# Antibody Fv design against a DUF2187 domain-containing protein

Target, a DUF2187 domain-containing protein: MKIIKLYADEHGVFSVGESVGFSSRIVFEINEYDEFYEVRYSNSKLVSHINKTYVFRVDLMEED

Starting Fv, with heavy (HC) and light (LC) chains each numbered sequentially: VH: QVQLKESGPGLVAPSQSLSITCTVSGFPLSDYIVHWVRQPPGKGLEWLGVIETFGGKYYNSALMSRVSISKDNSKSQVFLKMKSLQTDDTAMYYCARFQHSPGSRLKGIDYWGQGTSVTVSS VL: QAVVTQESALTTSPGETVTLTCRSSTGAITEDNFPNWVQEKPDHLFTGLIGGTINRFPGVPARFSGSLIGDKAALTITGAQTEDEAIYFCALPNDDVMVFGGGTKLTVL

Predicted structure:
Amino acid sequence: MKIIKLYADEHGVFSVGESVGFSSRIVFEINEYDEFYEVRYSNSKLVSHINKTYVFRVDLMEED
Amino acid sequence: QVQLKESGPGLVAPSQSLSITCTVSGFPLSDYIVHWVRQPPGKGLEWLGVIETFGGKYYNSALMSRVSISKDNSKSQVFLKMKSLQTDDTAMYYCARFQHSPGSRLKGIDYWGQGTSVTVSS
Amino acid sequence: QAVVTQESALTTSPGETVTLTCRSSTGAITEDNFPNWVQEKPDHLFTGLIGGTINRFPGVPARFSGSLIGDKAALTITGAQTEDEAIYFCALPNDDVMVFGGGTKLTVL
Repeated sequence: MKIIKLYADEHGVFSVGESVGFSSRIVFEINEYDEFYEVRYSNSKLVSHINKTYVFRVDLMEED
Repeated sequence: QVQLKESGPGLVAPSQSLSITCTVSGFPLSDYIVHWVRQPPGKGLEWLGVIETFGGKYYNSALMSRVSISKDNSKSQVFLKMKSLQTDDTAMYYCARFQHSPGSRLKGIDYWGQGTSVTVSS
Repeated sequence: QAVVTQESALTTSPGETVTLTCRSSTGAITEDNFPNWVQEKPDHLFTGLIGGTINRFPGVPARFSGSLIGDKAALTITGAQTEDEAIYFCALPNDDVMVFGGGTKLTVL
């Protein structure tokens, strides 16, 4: 199971392969940890940690 | 029909605060991103900030200590607040809708309000 | 802070093709930068033309087209009309901010 989409209050919607909201950052991958989701981007060295308290929906996809 | 309309005070004394309301119609505010932009007399556009569909907010770093953006989806209103105004804050102030479709690369500002004039003067 | 640079002014004639350009101080503009084009007509009438490099917003005349030329974004008006006399702004999302260019004044004589 791979996270493909993350819905977070105040932070926005993170979809693998797409930009976040109006920003130019393209989501590369989303990883789950104990207290947060980690978001990594293909075109930025920024790593975002989204606290699970903001997250109200996570979409997963079966891997090939 | 998509419309955005700014309403502000017109004249503001130096050091006072500014509040502008953007009232939108023809689209659900909960589904769209709204930017605030200003244009000083005879100058180009200066981005002030943005409020995203889920309430995330980003501001121009030079102004972020003085600017606050909020919205009320049920009233179709977006609010701009600025504090500690000075004469160089005199400008036309605009709200603008940001188009972003899932899975699409159509991404940008499509509709603008008519603007509201704000003059900071004694 | 990124700086977005445009020609200050251009002059064309009705029926001619004119191309406006937009350059970023942070590097080459790509489709992942989502360049926007905005038109300002007299009395502060602003209209979005192009979002995301090539994508015209609904209702924008087909004579307006967007592209990438080398490391710049470009707006081309094919068959310019007198009503196209306006100021044209390029805008780029750059991380979590939006950066506007200085605008190009297009004169159609």

All structures and binding outcomes here are predictions, with no experimental measurements behind them.

## Step 1. HC I33H + HC F54L

With HC I33H + HC F54L, predicted binding improved greatly, and the variant became the incumbent. HC H33 kept isoleucine's contact with target G21 and also reached F22, plausibly because its ring suited an aromatic neighbor. HC L54 retained the backbone hydrogen bond to target E10 and the contact with F56, while trading V13 for G12. Neither replacement was tested alone.

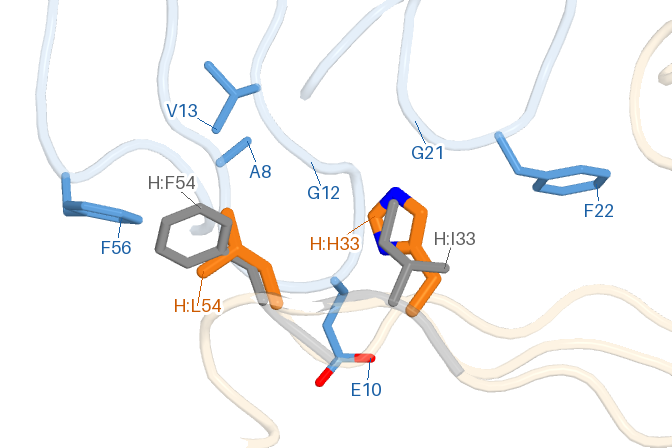
HC F54L + HC I33H near target E10, G12, G21, F22 and F56, with old side chains gray, new ones orange and target residues blue. Only one of the repeated predictions is pictured each time, with dashes for its possible hydrogen bonds; the description keeps to bonds found in a majority of the models.

## Step 2. LC F34V + LC D95A

With LC F34V + LC D95A in place, the Fv was predicted to bind far worse, so the incumbent stayed. The LC F34 ring had covered target S19, S24 and I26, whereas the shorter valine held no steady contact. Alanine removed the LC D95 salt bridge to target R25. HC K107 also lost its hydrogen bond to the target S23 backbone.

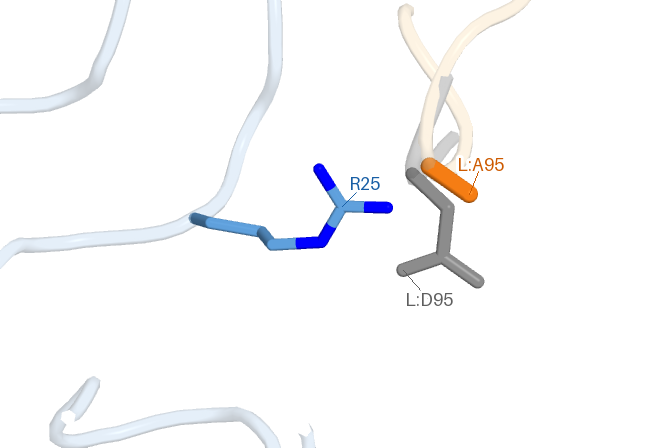
LC D95A beside target R25.

## Step 3. HC G55Y + HC K107F + LC D96W

Against the target, the HC G55Y + HC K107F + LC D96W variant performed far worse than the incumbent in prediction. HC K107 had hydrogen-bonded to target S19 and the G21 and S23 backbones, LC D96 had paired with target R25, and HC G55 had grazed target E10. The variant could not be placed reliably, but phenylalanine cannot donate those hydrogen bonds, nor tryptophan form a salt bridge.

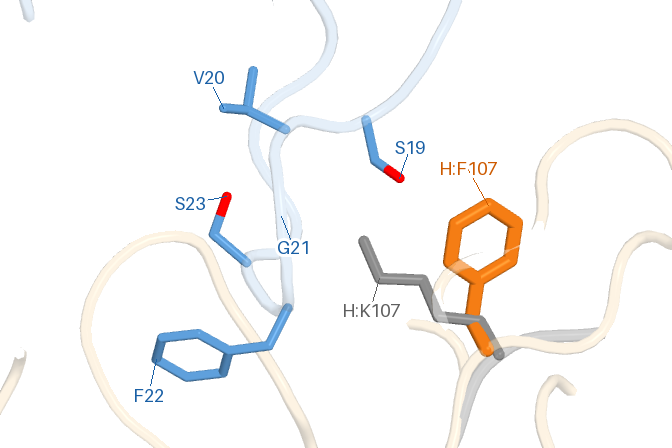
HC K107F, laid onto the earlier design's pose, near target S19 through S23.

## Step 4. HC G56T + LC D96Y

The HC G56T + LC D96Y variant, set against the incumbent, was a far weaker predicted binder. Its position on the target was uncertain, leaving the new contacts unknown. HC G56 had shared a backbone hydrogen bond with target E10, possibly in a conformation easiest for glycine. Tyrosine lacked the charge that had linked LC D96 to target R25.

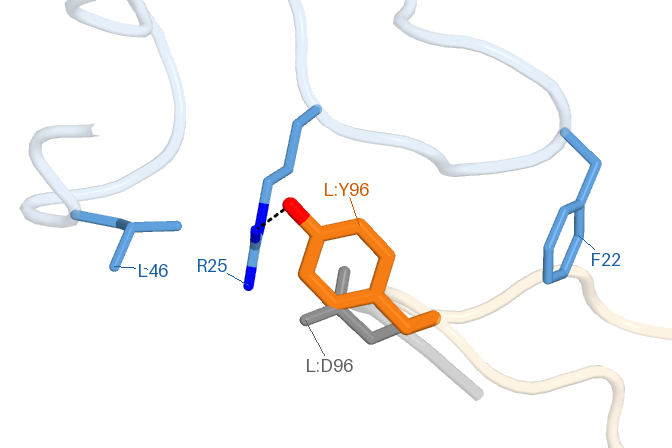
LC D96Y with target F22, R25 and L46.

## Step 5. HC K107L + LC D32L + LC N94A

With HC K107L + LC D32L + LC N94A, computed binding weakened sharply, and no dependable model of the complex emerged. LC D32 had rested against target I26, and LC N94 had only brushed target S24. Losing the HC K107 amine, a donor to target backbone carbonyls, was a plausible but unisolated cause.

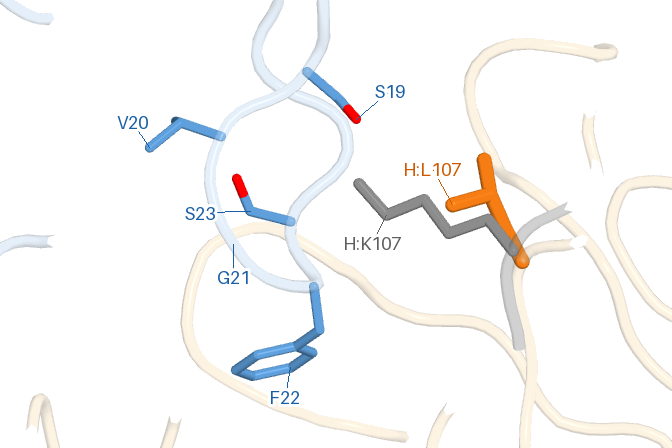
HC K107L beside target S19 through S23.

## Step 6. HC F98I + LC D32N + LC V97T

With HC F98I + LC D32N + LC V97T in place, the Fv was expected to bind much worse. Isoleucine gave up the aromatic contact between HC F98 and target F22, and LC P93 lost that ring too. LC N32 merely skimmed target I26, where aspartate had sat closely. LC T97, like valine, stayed at the margin of target F22. Together these changes suggested a looser pocket.

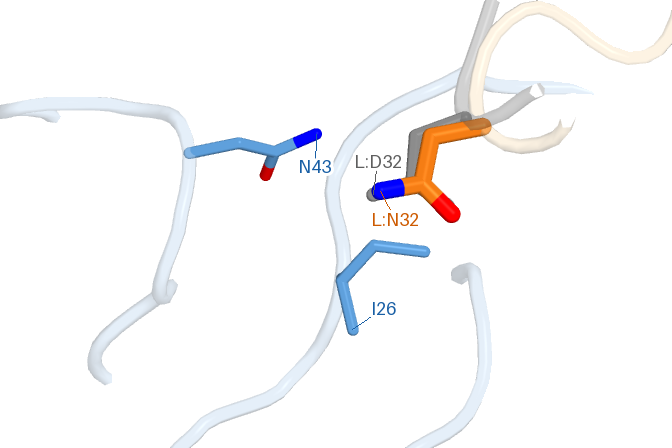
LC D32N near target I26 and N43.

## Step 7. HC G55E + LC D96S

The HC G55E + LC D96S variant performed worse than the incumbent in predicted binding. Serine removed the LC D96 salt bridge to target R25. HC E55 grazed target E10 as glycine had, but neighboring HC G56 lost its backbone hydrogen bond to that residue. Placing one acid near another may have disturbed the loop.

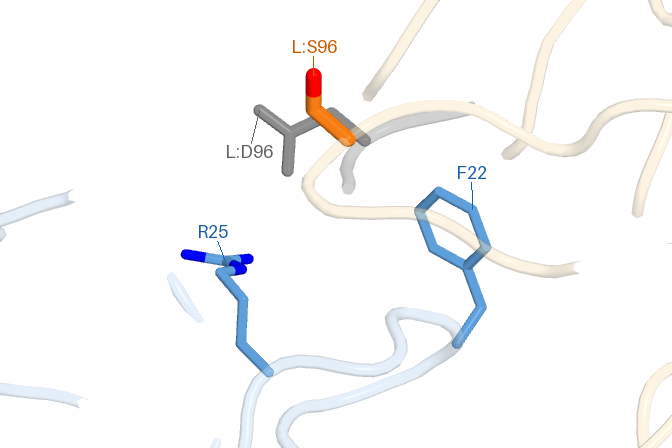
LC D96S with target F22 and R25.

## Step 8. HC H33S + HC K57N + HC G103K

The HC H33S + HC K57N + HC G103K variant was a much weaker modelled binder than the incumbent. Serine lost histidine's contacts with target G21 and F22, and the faint contacts of HC K57 with target E10 and HC G103 with target E18 vanished. New hydrogen bonds from HC K107 and LC D95 apparently did not compensate.

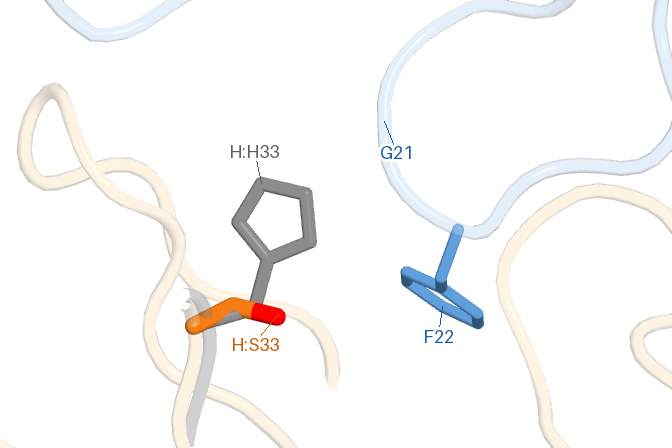
HC H33S beside target G21 and F22.

## Step 9. HC K57Y + HC Y58L

With HC K57Y + HC Y58L, predicted binding fell steeply. HC Y57 lost lysine's slight contact with target E10. HC L58 still met target F22, but HC E52 no longer hydrogen-bonded to that residue's backbone, and LC P93 parted from target S23. The HC Y58 ring may have helped seat this target loop.

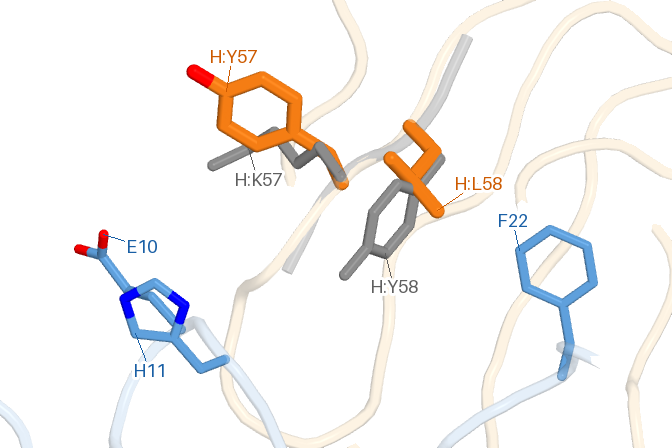
HC Y58L + HC K57Y near target E10, H11 and F22.

## Step 10. HC Y58R + HC F98Y

With HC Y58R + HC F98Y in place, the Fv was predicted to bind worse. HC Y98 preserved the contact with target F22, but HC R58 hardly reached that ring and HC H33 lost it. Hydrogen bonds to the target backbone from HC E52 (to F22) and HC K107 (to G21) also disappeared. As in step 9, this was consistent with a positioning role for HC Y58.

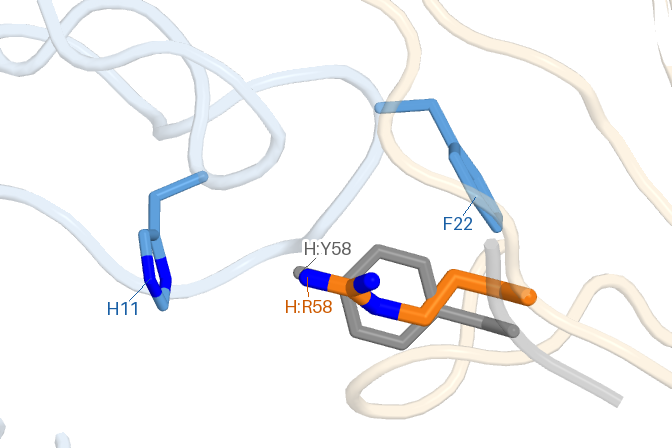
HC Y58R with target H11 and F22.

## Step 11. HC K107Y + LC M98F

Against the target, the HC K107Y + LC M98F variant was computed to perform far worse than the incumbent. HC Y107 leaned on target S19 but made none of lysine's hydrogen bonds. LC F98 contacted target F22 as methionine had, although LC P93 no longer did. HC H100 gained contacts with target S19 and V20, seemingly a poor substitute for lysine's hold on the backbone.

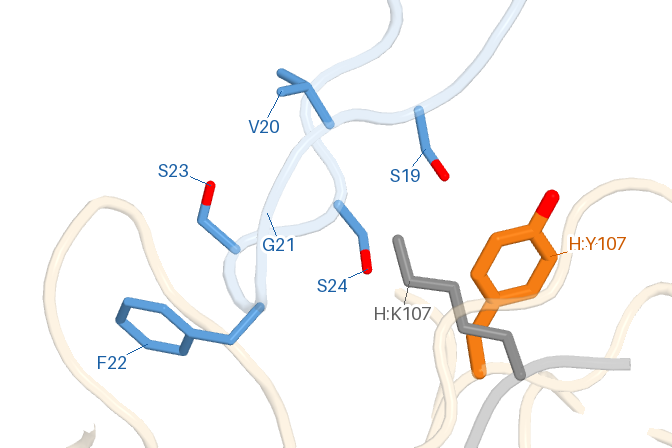
HC K107Y alongside target S19 through S24.

## Step 12. HC Q99S + HC P102E + HC L106A

The HC Q99S + HC P102E + HC L106A variant, set against the incumbent, was a stronger predicted binder and replaced it. None of the original residues had steadily touched the target. HC E102 now formed a salt bridge with target K5, while HC S99 and HC A106 remained out of contact. The charge pair offered the simplest explanation, although any of these replacements could have reshaped CDR-H3.

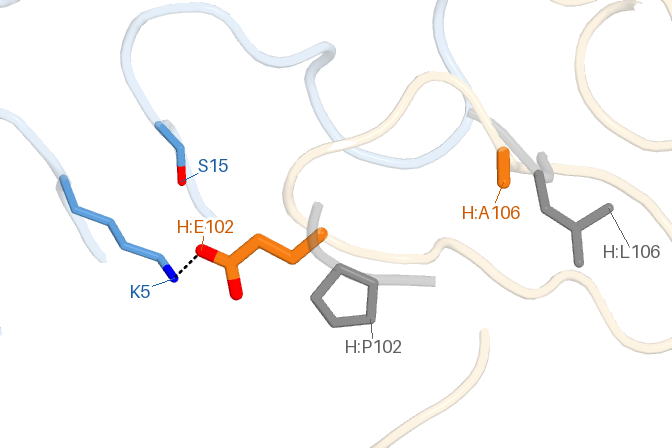
HC P102E + HC L106A near target K5 and S15.

## Step 13. HC R105N + LC F34V + LC V97S

With HC R105N + LC F34V + LC V97S, modelled binding weakened, and the step 12 design remained the incumbent. LC V34 again lost the contacts with target S19, S24 and I26. HC N105 dropped arginine's faint contacts with target G17 and I26, while LC S97 still grazed target F22. HC G103 and HC K107 both lost hydrogen bonds, suggesting that LC F34 might also support CDR-H3.

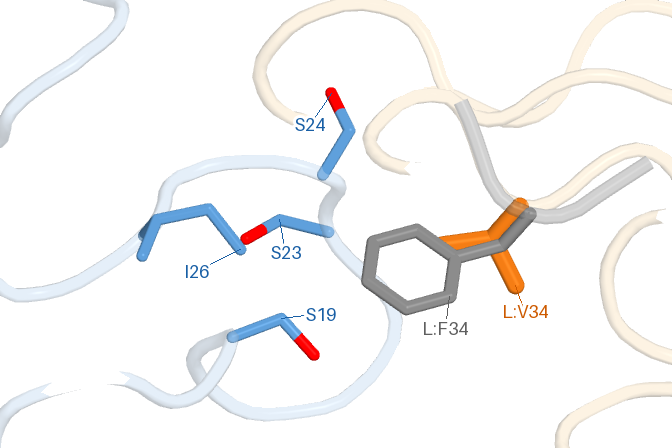
LC F34V with target S19, S23, S24 and I26.

## Step 14. HC F98Y + LC D32E + LC P93L

With HC F98Y + LC D32E + LC P93L in place, the Fv was expected to bind far worse. HC Y98 still met target F22, LC E32 kept target I26 and added a hydrogen bond to N43, and LC L93 extended proline's contacts from target F22 and S23 to S24. Only the contact between LC F34 and target I26 was lost, so the contacts did not readily explain the drop.

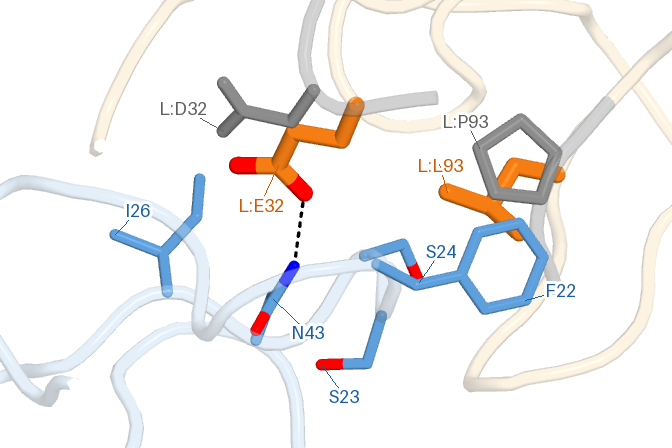
LC P93L + LC D32E near target F22, S23, S24, I26 and N43.

## Step 15. HC E102D + LC F34M

The HC E102D + LC F34M variant performed much worse than the incumbent in prediction. HC D102 kept the charge but lost the salt bridge to target K5, probably for lack of reach. LC M34 retained target S19 but not S24 or I26. As with valine at LC 34, HC K107 lost its hydrogen bond to the target S23 backbone.

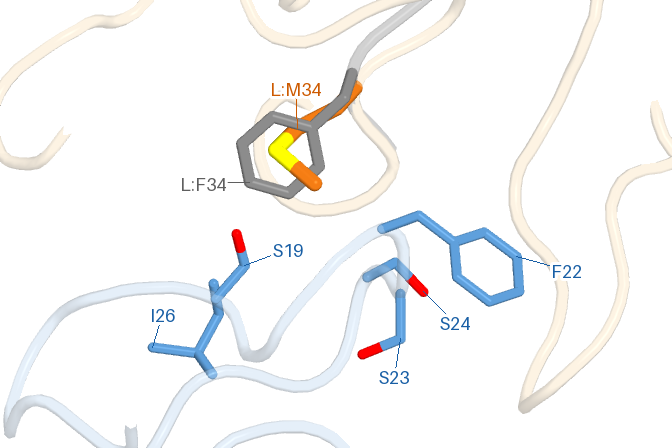
LC F34M beside target S19, F22, S23, S24 and I26.

## Step 16. HC S30A + LC V97M

The HC S30A + LC V97M variant was a stronger computed binder than the incumbent and was carried forward. Neither residue at HC 30 made steady target contact, and LC M97, like valine, only brushed target F22. LC P93 gained contact with target S24, while HC K107 and LC D95 shed some interactions. These shifts left the improvement unexplained.

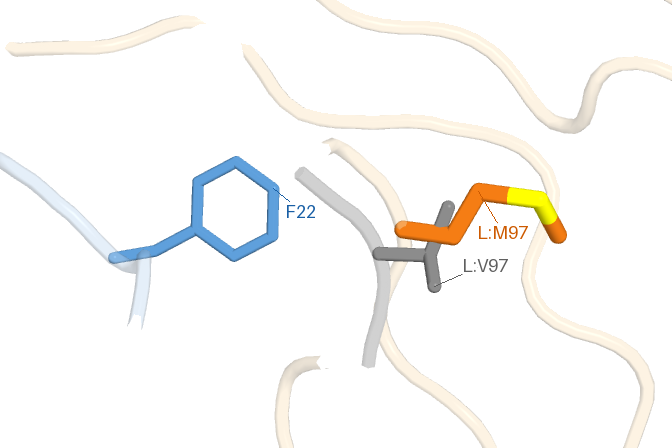
LC V97M near target F22.

## Step 17. HC G56E + HC S104N

With HC G56E + HC S104N, predicted binding weakened greatly, and the incumbent stood. HC E56 lay against target E10 and H11 without glycine's backbone hydrogen bond to E10. HC N104 lost serine's slight contact with target E18. Together with step 4, this suggested that HC 56 accommodated side chains poorly, with charge repulsion a possible extra cost here.

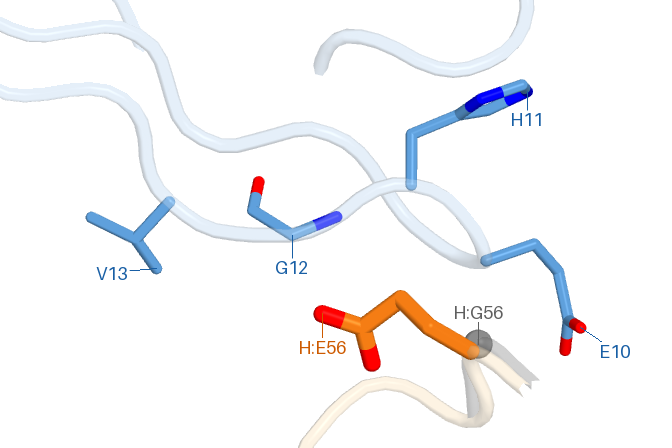
HC G56E alongside target E10 through V13.

## Final design

The best design came from step 16 and was predicted to bind far better than the start. It carried HC S30A + HC I33H + HC F54L + HC Q99S + HC P102E + HC L106A + LC V97M.

Final sequence: VH: QVQLKESGPGLVAPSQSLSITCTVSGFPLADYHVHWVRQPPGKGLEWLGVIETLGGKYYNSALMSRVSISKDNSKSQVFLKMKSLQTDDTAMYYCARFSHSEGSRAKGIDYWGQGTSVTVSS VL: QAVVTQESALTTSPGETVTLTCRSSTGAITEDNFPNWVQEKPDHLFTGLIGGTINRFPGVPARFSGSLIGDKAALTITGAQTEDEAIYFCALPNDDMMVFGGGTKLTVL

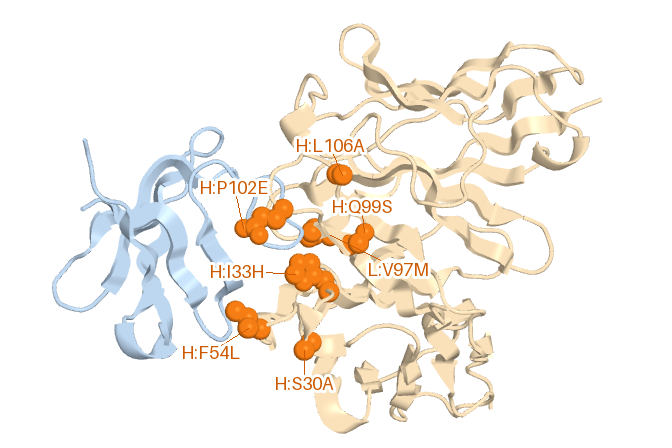
The whole final complex, with the target pale blue, the Fv pale orange and side chains that differ from the start as orange spheres.

## What the predictions favored

Replacements always came in groups, so preferences at single positions remained inferences. Above all, the predictions favored a ring-rich pocket around target F22, formed by HC H33, H35, W47, V50, Y58 and F98 with LC P93 and M98. Polar side chains secured the same target loop: HC E52 bonded to its backbone at F22, and HC K107 to S19 and the G21 and S23 backbones. Beside them, phenylalanine at LC 34 covered target S19, S24 and I26, with LC D32 also against target I26.

At the edges, the predictions favored acids facing basic residues, with aspartate at LC 96 for target R25 and the longer glutamate at HC 102 for target K5. Leucine at HC 54 and glycine at HC 56 suited backbone pairing with target E10.

They disfavored variants that stripped rings from HC 33, 58 or 98 or LC 34, put hydrophobic or aromatic residues at HC 107, neutralized LC 95 or 96, or added side chains at HC 55 or 56. Added contacts alone did not guarantee better predicted binding.